# Side-chain edits in a minibinder against a Nocardiopsis DUF6247 protein

The target was a DUF6247 family protein from Nocardiopsis.

Target sequence: MPADTPIIPQPEATPEALREAVSVLAPERLGEFQRELSRAEADQRASPGMQPLRVFSAKWSQFAALHRFPERSERMRSLEASLATEADPAKSREAIRAISDLLAEVDAEITFGARSARPNAH

Starting binder: MTEEEMEEKIEDILDLIEEFEEEIKKLEKQPGKNSPKVIEKLIKLRPQEQFLIDLIEDFLEKLS

Computed backbone of the complex, before any changes:
Amino acid sequence: MPADTPIIPQPEATPEALREAVSVLAPERLGEFQRELSRAEADQRASPGMQPLRVFSAKWSQFAALHRFPERSERMRSLEASLATEADPAKSREAIRAISDLLAEVDAEITFGARSARPNAH
Amino acid sequence: MTEEEMEEKIEDILDLIEEFEEEIKKLEKQPGKNSPKVIEKLIKLRPQEQFLIDLIEDFLEKLS
């Protein structure tokens, strides 16, 4: 079944919009969000070529893209639970690969959604 | 699940993490490593790798 109704729209990839998304989707992770933002801001001043603020934004955009759809959030939870209980090594490796594939799928949608949210000047 | 089974799962996740680390090192050694395209690839790889690292940490907590 495709995802029906997201809890929120995909946020802009800014710290302010991502903070709001985390506060709705997983308020228990706001502390982690803030610590990582502060670290990325410090790292950006020290090594701007590495683009740590963009990496920070990509991580939390991925988080929001995954969890704003309850079906995706449940699928990831189910894969993690399956991995935790699966005794067959081949099936365990399949679950690990499925987790990685879901992350890649989500990442591809973030890039597309971010472009759709920004007006493209011609 | 036995400790040996859990350790095998951690090793399988580590193998996938190593795939990401190898790709990151390859991109960082390219002559154009500071180009916008290479930097964008690095930015996309890091969150995926971190998710897997966090998954391992969750398993390690269960072993303790």

All structures and binding effects here were computed, and only experiments could confirm them.

## Trial 1: E to I at position 19, E to K at 28, I to P at 43, F to E at 51

In the binder's first helix, E19 formed a salt bridge with target R97, while E28 had no steady partner. In the second, I43 lay against target Q51, R54 and V55, and F51 against M76, I99 and L103.

The calculation strongly disfavored the combination and found no reliable pose. A lost salt bridge, a helix-breaking proline or a charge among hydrophobic residues could each have been responsible.

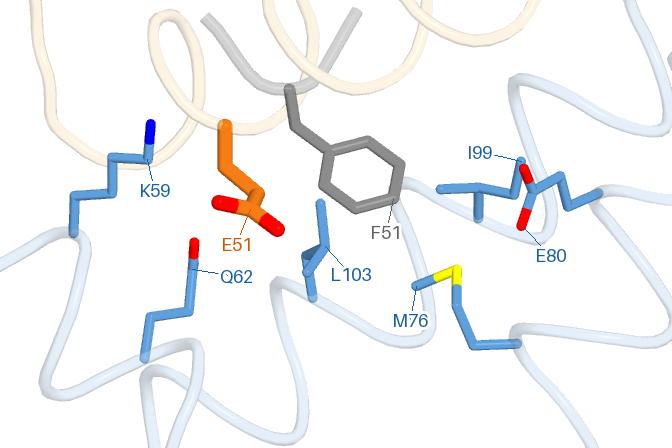
F to E at position 51 near target M76, I99 and L103, with the old side chain gray, the new one orange and target residues blue. Dashes in these pictures mark polar contacts in a single prediction; some don't hold up in repeat predictions, and the text doesn't count them.

## Trial 2: K to L at position 9

K9, in the first helix, touched target L83 and hydrogen-bonded to S92 and the backbone of L83 and E86.

Leucine was predicted to be highly deleterious, leaving the pose uncertain. Its side chain cannot donate hydrogen bonds, which probably cost the binder an anchor.

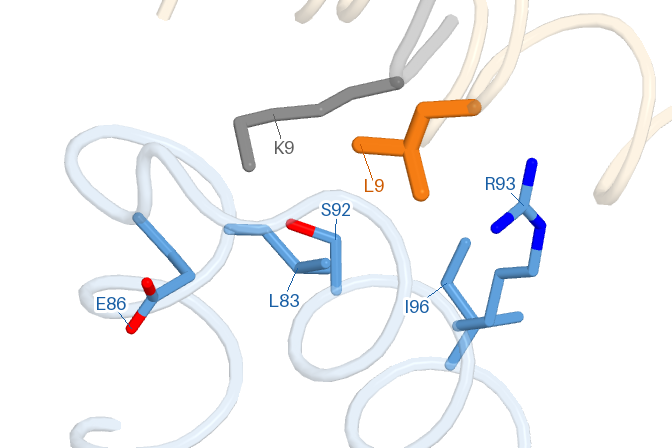
K to L at position 9, with target L83, E86 and S92.

## Trial 3: K to R at position 9

Arginine replaced the same lysine, again facing target L83, E86 and S92.

This was a poorer predicted binder. R9 kept the hydrogen bonds but leaned on S92 instead of L83. The contacts hardly explain the loss, though lysine's compact tip may fit better.

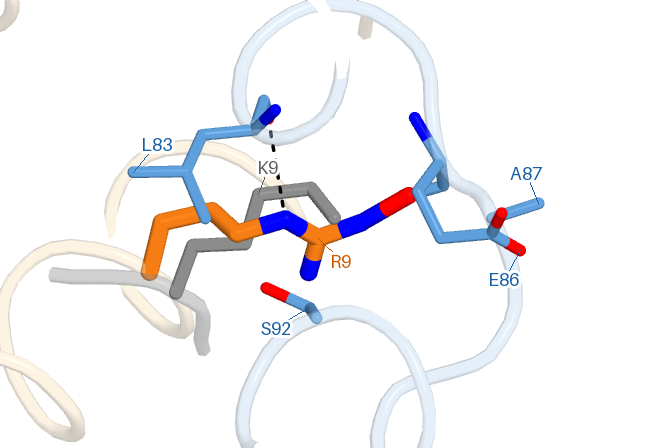
K to R at position 9, with target L83, E86 and S92.

## Trial 4: R to S at position 46

R46, in the second helix, rested on target V55.

Serine was disfavored by the calculation. It scarcely reached V55, and binder I43 lost contact with target Q51. Arginine's long hydrocarbon stem probably supplied useful packing.

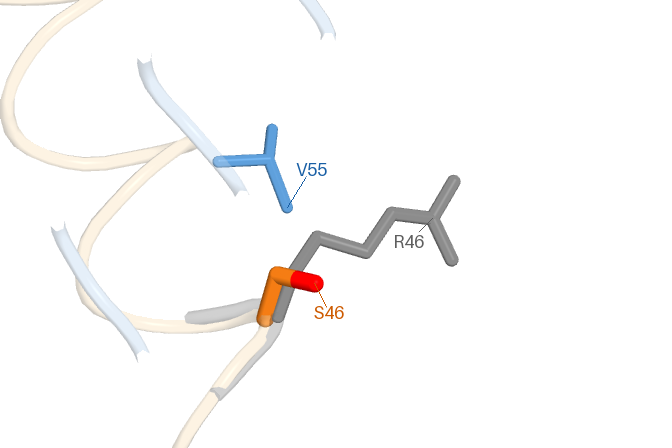
R to S at position 46, with target V55.

## Trial 5: F to W at position 51

F51 sat against the target's hydrophobic M76, I99 and L103.

Tryptophan was predicted to be beneficial and entered the baseline. It contacted L66, M76 and L103 and hydrogen-bonded to E80, while binder K44 and P47 gained contacts with target Q62. An aromatic ring bearing a donor seemed to suit this hydrophobic patch with its acidic edge.

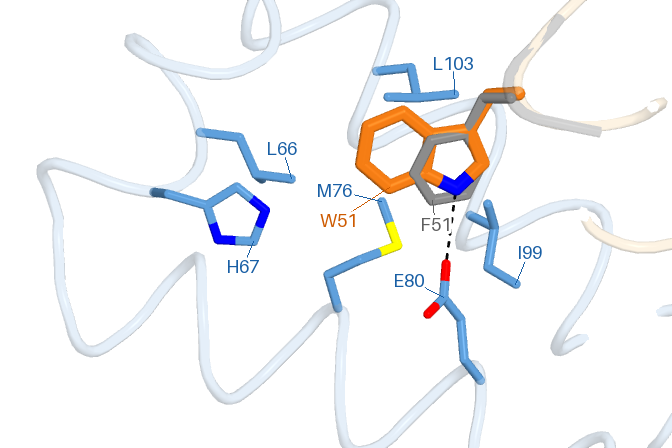
F to W at position 51, with target L66, M76, E80 and L103.

## Trial 6: M to A at position 1, L to F at 16, E to N at 40, K to A at 44

The binder's terminal M1 touched target A84, and first-helix L16 touched S100. In the second helix, E40 grazed target R54, while K44 formed a salt bridge with D107 and hydrogen bonds with T111 and Q62.

The result was a much poorer predicted binder with a shifted pose. F16 met target R93, I96 and R97, the alanines made only glancing contact, and N40 had no steady partner. Binder E8 and D12 lost packing. Added bulk at 16 and lost bonds at 44 were both plausible causes.

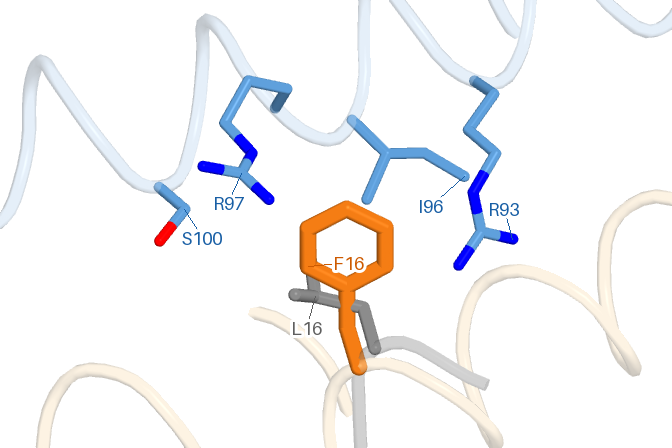
L to F at position 16, with target R93, I96, R97 and S100.

## Trial 7: F to Y at position 20

F20, in the first helix, only brushed target S100.

The calculation favored tyrosine, which was carried forward. Y20 hydrogen-bonded to S100, and binder L55 regained contact with target L83. The added hydroxyl probably turned a marginal contact into a useful one.

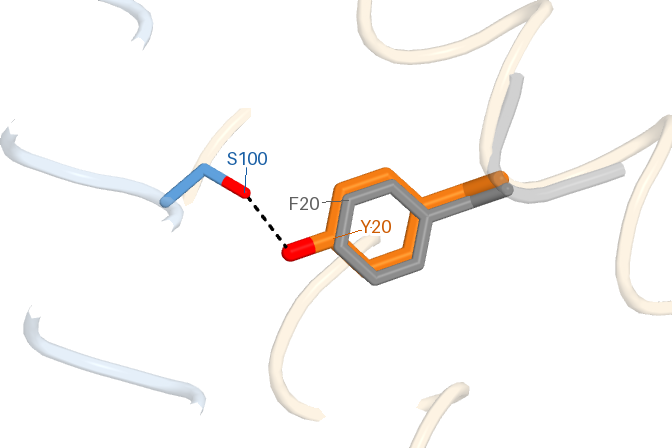
F to Y at position 20, with target S100.

## Trial 8: L to V at position 16

L16 now nestled against target I96 and S100.

With valine, predicted binding fell sharply and no dependable pose emerged. Shorter and less suited to helices, valine may have lacked leucine's fit.

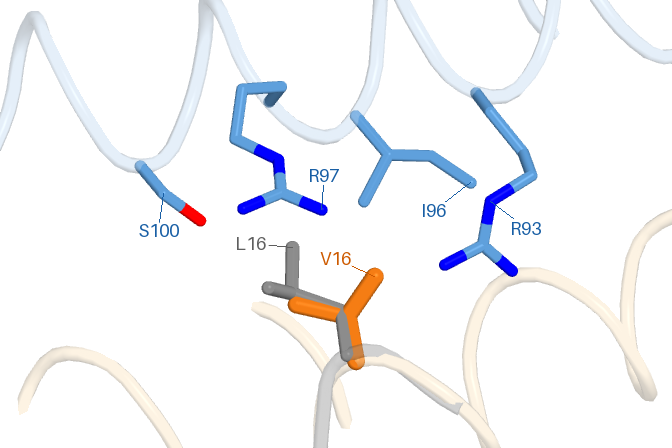
L to V at position 16, with target I96 and S100.

## Trial 9: K to Q at position 44, P to G at 47, Q to R at 48, L to R at 55

All lay in the second helix. K44 engaged target Q62, D107 and T111, and P47 covered V55, A58 and K59. Q48 touched target L103, and L55 touched E80 and L83.

The set was predicted to be beneficial and became the baseline. Q44 hydrogen-bonded to Q62, T111 and the D107 backbone, while G47 made little contact. R48 lay along L103 and A104 and took over the D107 salt bridge. R55 paired with E80 and still touched L83. Matching these target acids may have helped, but no edit was isolated.

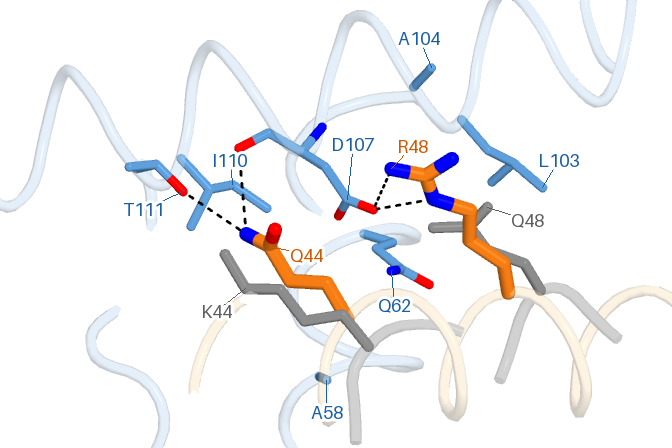
K to Q at position 44 and Q to R at 48, with target Q62, L103, D107 and T111.

## Trial 10: E to Q at position 5, Q to L at 50, K to M at 62

First-helix E5 skimmed target A87. In the second helix, Q50 touched target K59, and K62 skimmed A84.

The edits were predicted to be neutral and were dropped. Q5 stayed peripheral and M62 had no steady partner. L50 added packing on target V55, perhaps offset by binder R55 approaching the like-charged target R29.

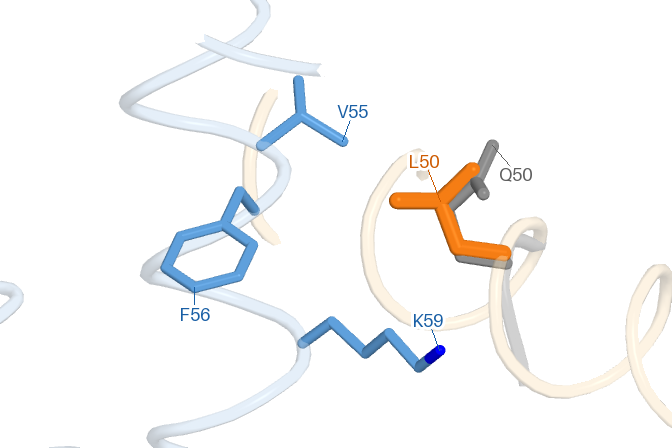
Q to L at position 50, with target V55 and K59.

## Trial 11: E to R at position 5, L to F at 16, E to T at 40, F to D at 59

Binder E5 grazed target A87, and L16 contacted I96 and S100. E40 had no steady partner, while second-helix F59 covered target L83 and A84.

This variant was heavily disfavored by the calculation and could not be placed reliably. Phenylalanine at 16 again accompanied a large loss, but aspartate facing a hydrophobic surface was also suspect.

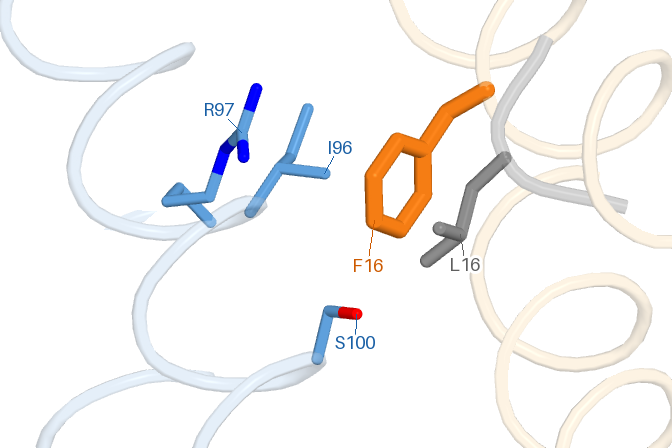
L to F at position 16, with target I96, R97 and S100.

## Trial 12: K to A at position 37

K37, in the second helix, lay near the like-charged target R115.

Predicted binding was essentially unchanged, and the baseline stood. A37 made no steady contact, suggesting that any repulsion had mattered little.

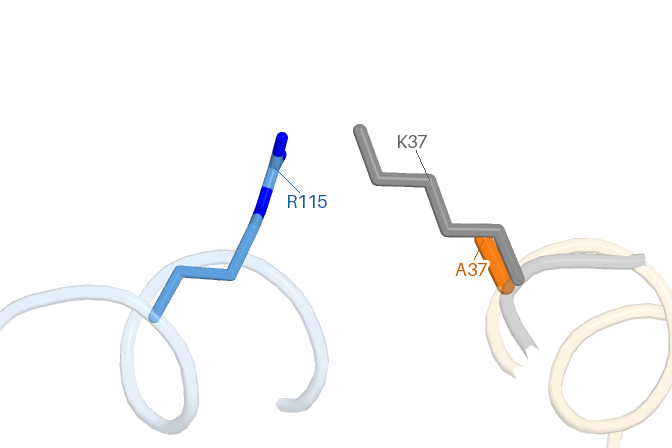
K to A at position 37, with target R115.

## Trial 13: M to L at position 1, Q to L at 50, W to Y at 51

Binder M1 loosely met target A84, T85 and E86, and Q50 touched K59. W51 now hydrogen-bonded to target Q62 and also contacted F63, L66, M76 and L103.

This better predicted binder became the baseline. L1 settled on target T85 and A87, and L50 on V55 and K59. Y51 contacted I99 and L103 and hydrogen-bonded to E80, which lost its salt bridge to binder R55. Since L50 had appeared in a neutral set, Y51 or L1 may have contributed more.

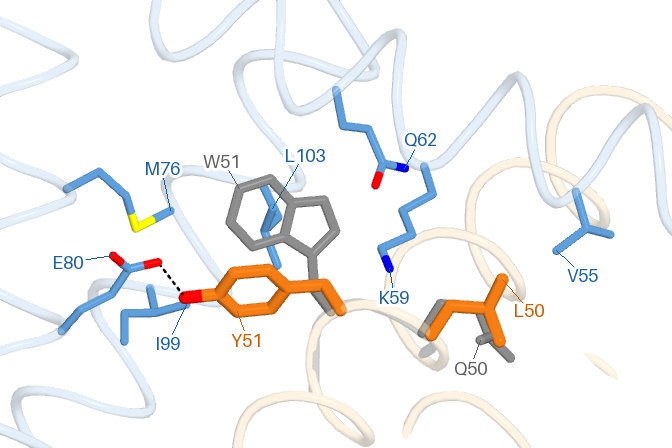
W to Y at position 51 and Q to L at 50, with target V55, K59, E80, I99 and L103.

## Trial 14: K to Y at position 9, Q to A at 44, D to G at 54

Binder K9 hydrogen-bonded to target L83, E86 and S92, and Q44 to Q62, D107 and T111. Second-helix D54 paired with target K59 but sat near the acidic E32 and E36.

The changes were predicted to be deleterious. Y9 merely packed against L83 and A84, A44 kept only the backbone bond to Q62, and G54 lost the salt bridge. Removing polar anchors probably outweighed any relief of repulsion.

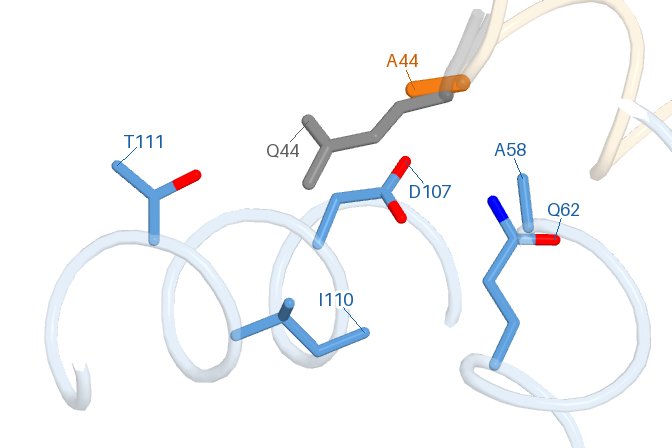
Q to A at position 44, with target Q62, D107 and T111.

## Trial 15: I to L at position 13, K to E at 26, Q to N at 44, K to M at 62

In the first helix, I13 touched target L83 and K26 had no steady partner. Binder Q44 bonded to target Q62, D107 and T111, and K62 grazed A84.

The calculation showed no clear preference, so the baseline remained. L13 switched to target I96, while E26 and M62 made no lasting contact. N44 still touched D107 but kept only the Q62 hydrogen bond, so glutamine's other bonds seemed dispensable here.

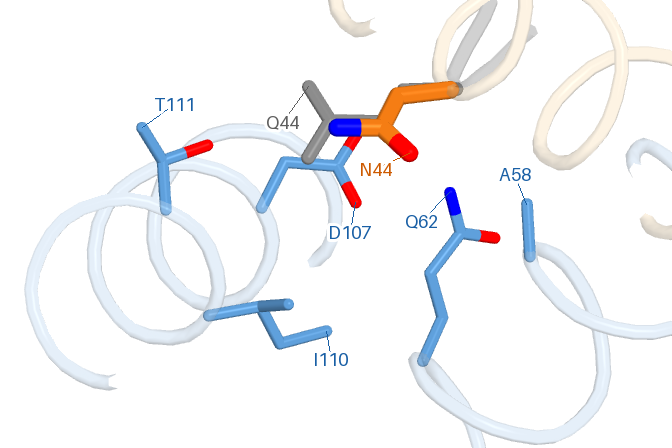
Q to N at position 44, with target Q62, D107 and T111.

## Trial 16: K to E at position 9, E to L at 19, E to A at 40

Binder K9 bonded to target L83, E86 and S92, and E19 paired with R97. E40 now hydrogen-bonded to T111.

A far poorer predicted binder resulted, without a trustworthy pose. Glutamate cannot replace lysine as a donor to backbone carbonyls, although the other lost polar groups may also have mattered.

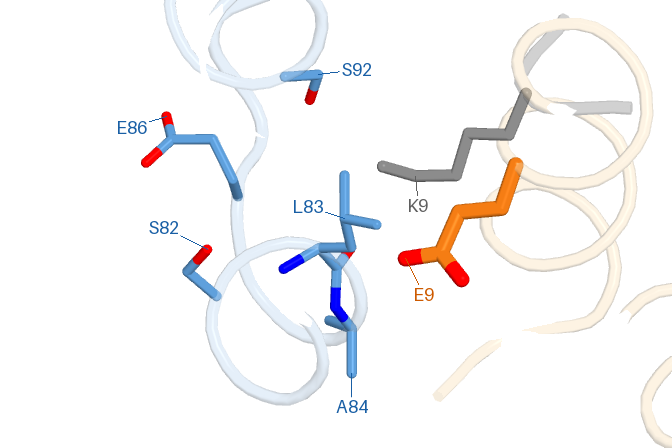
K to E at position 9, with target L83, E86 and S92.

## Trial 17: I to F at position 13, K to A at 37, Q to N at 44, R to M at 48

Binder I13 touched target L83, K37 lay against R115, and Q44 bonded to Q62, D107 and T111. R48 paired with D107 alongside L103 and A104.

The calculation disfavored this set. F13 spanned L83 and I96, while binder K9 lost its bond to L83. A37 had no steady partner, N44 bonded to Q62 and D107, and M48 kept the packing without the salt bridge. Because A37 and N44 had appeared in neutral trials, positions 13 and 48 were likelier causes.

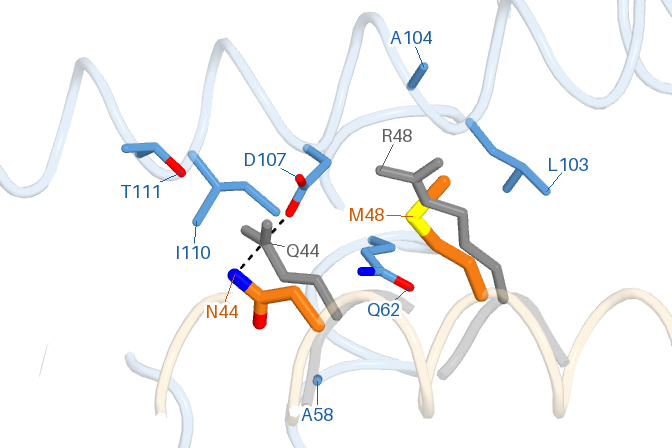
Q to N at position 44 and R to M at 48, with target Q62, L103, A104 and D107.

## Trial 18: E to Q at position 8, E to K at 19, Q to E at 44, R to L at 48

First-helix E8 touched target P89 and paired with R93, and E19 paired with R97. Binder Q44 and R48 both engaged target D107.

Together the edits were predicted to be severely deleterious. Q8 lost steady contact and L48 retained only L103. K19 faced R97 and E44 faced D107, so attraction had probably given way to repulsion on both helices.

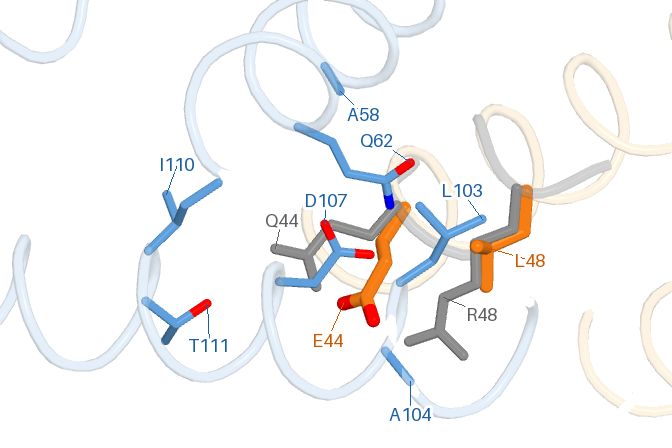
Q to E at position 44 and R to L at 48, with target L103 and D107.

## Trial 19: L to A at position 16, Y to S at 20, I to M at 43, Y to L at 51

Binder L16 contacted target I96 and S100, and Y20 bonded to S100. I43 rested on target Q51, R54 and V55, while Y51 bonded to E80 beside I99 and L103.

Predicted binding dropped steeply, and the pose was unresolved. Shrinking the side chains at 16, 20 and 51 probably removed both packing and hydrogen bonds, though their separate effects remained unknown.

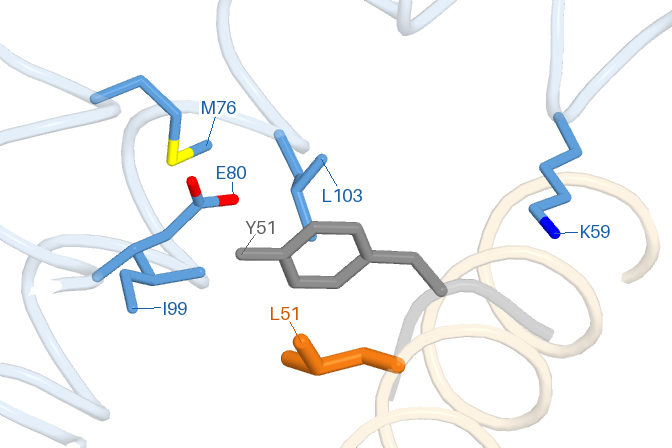
Y to L at position 51, overlaid on the baseline pose, with target E80, I99 and L103.

## The resulting design

The best design came from trial 13 and retained edits from trials 5, 7 and 9, apart from the superseded W51. It was a far better predicted binder than the start, with a confidently modelled interface.

Final binder: LTEEEMEEKIEDILDLIEEYEEEIKKLEKQPGKNSPKVIEKLIQLRGRELYLIDRIEDFLEKLS

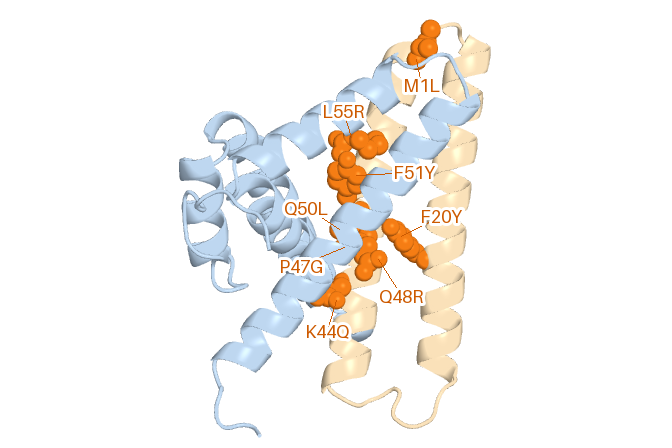
The final complex, with the target pale blue, the binder pale orange and side chains differing from the start as orange spheres.

## What the predictions favored against this target

On the binder's first helix, the predictions favored lysine at 9 for target S92 and the L83 and E86 backbone, leucine at 16 against I96 and S100, and tyrosine at 20 bonding to S100. Acids at 8, 12 and 19 complemented target R93 and R97, though none was tested alone.

On the second helix, they favored an aromatic hydrogen-bond donor at 51, near target E80 and L103, and a long side chain at 46 over V55. Evidence from combined edits also supported an amide at 44 and arginine at 48 near target D107, with hydrophobic residues at 43 and 59 covering V55 and L83, respectively.

Binder position 37 tolerated alanine, and 26 and 62 appeared permissive. The calculations argued against replacing K9 or L16, shortening R46, placing charges against hydrophobic patches, or setting like charges opposite target R97 and D107.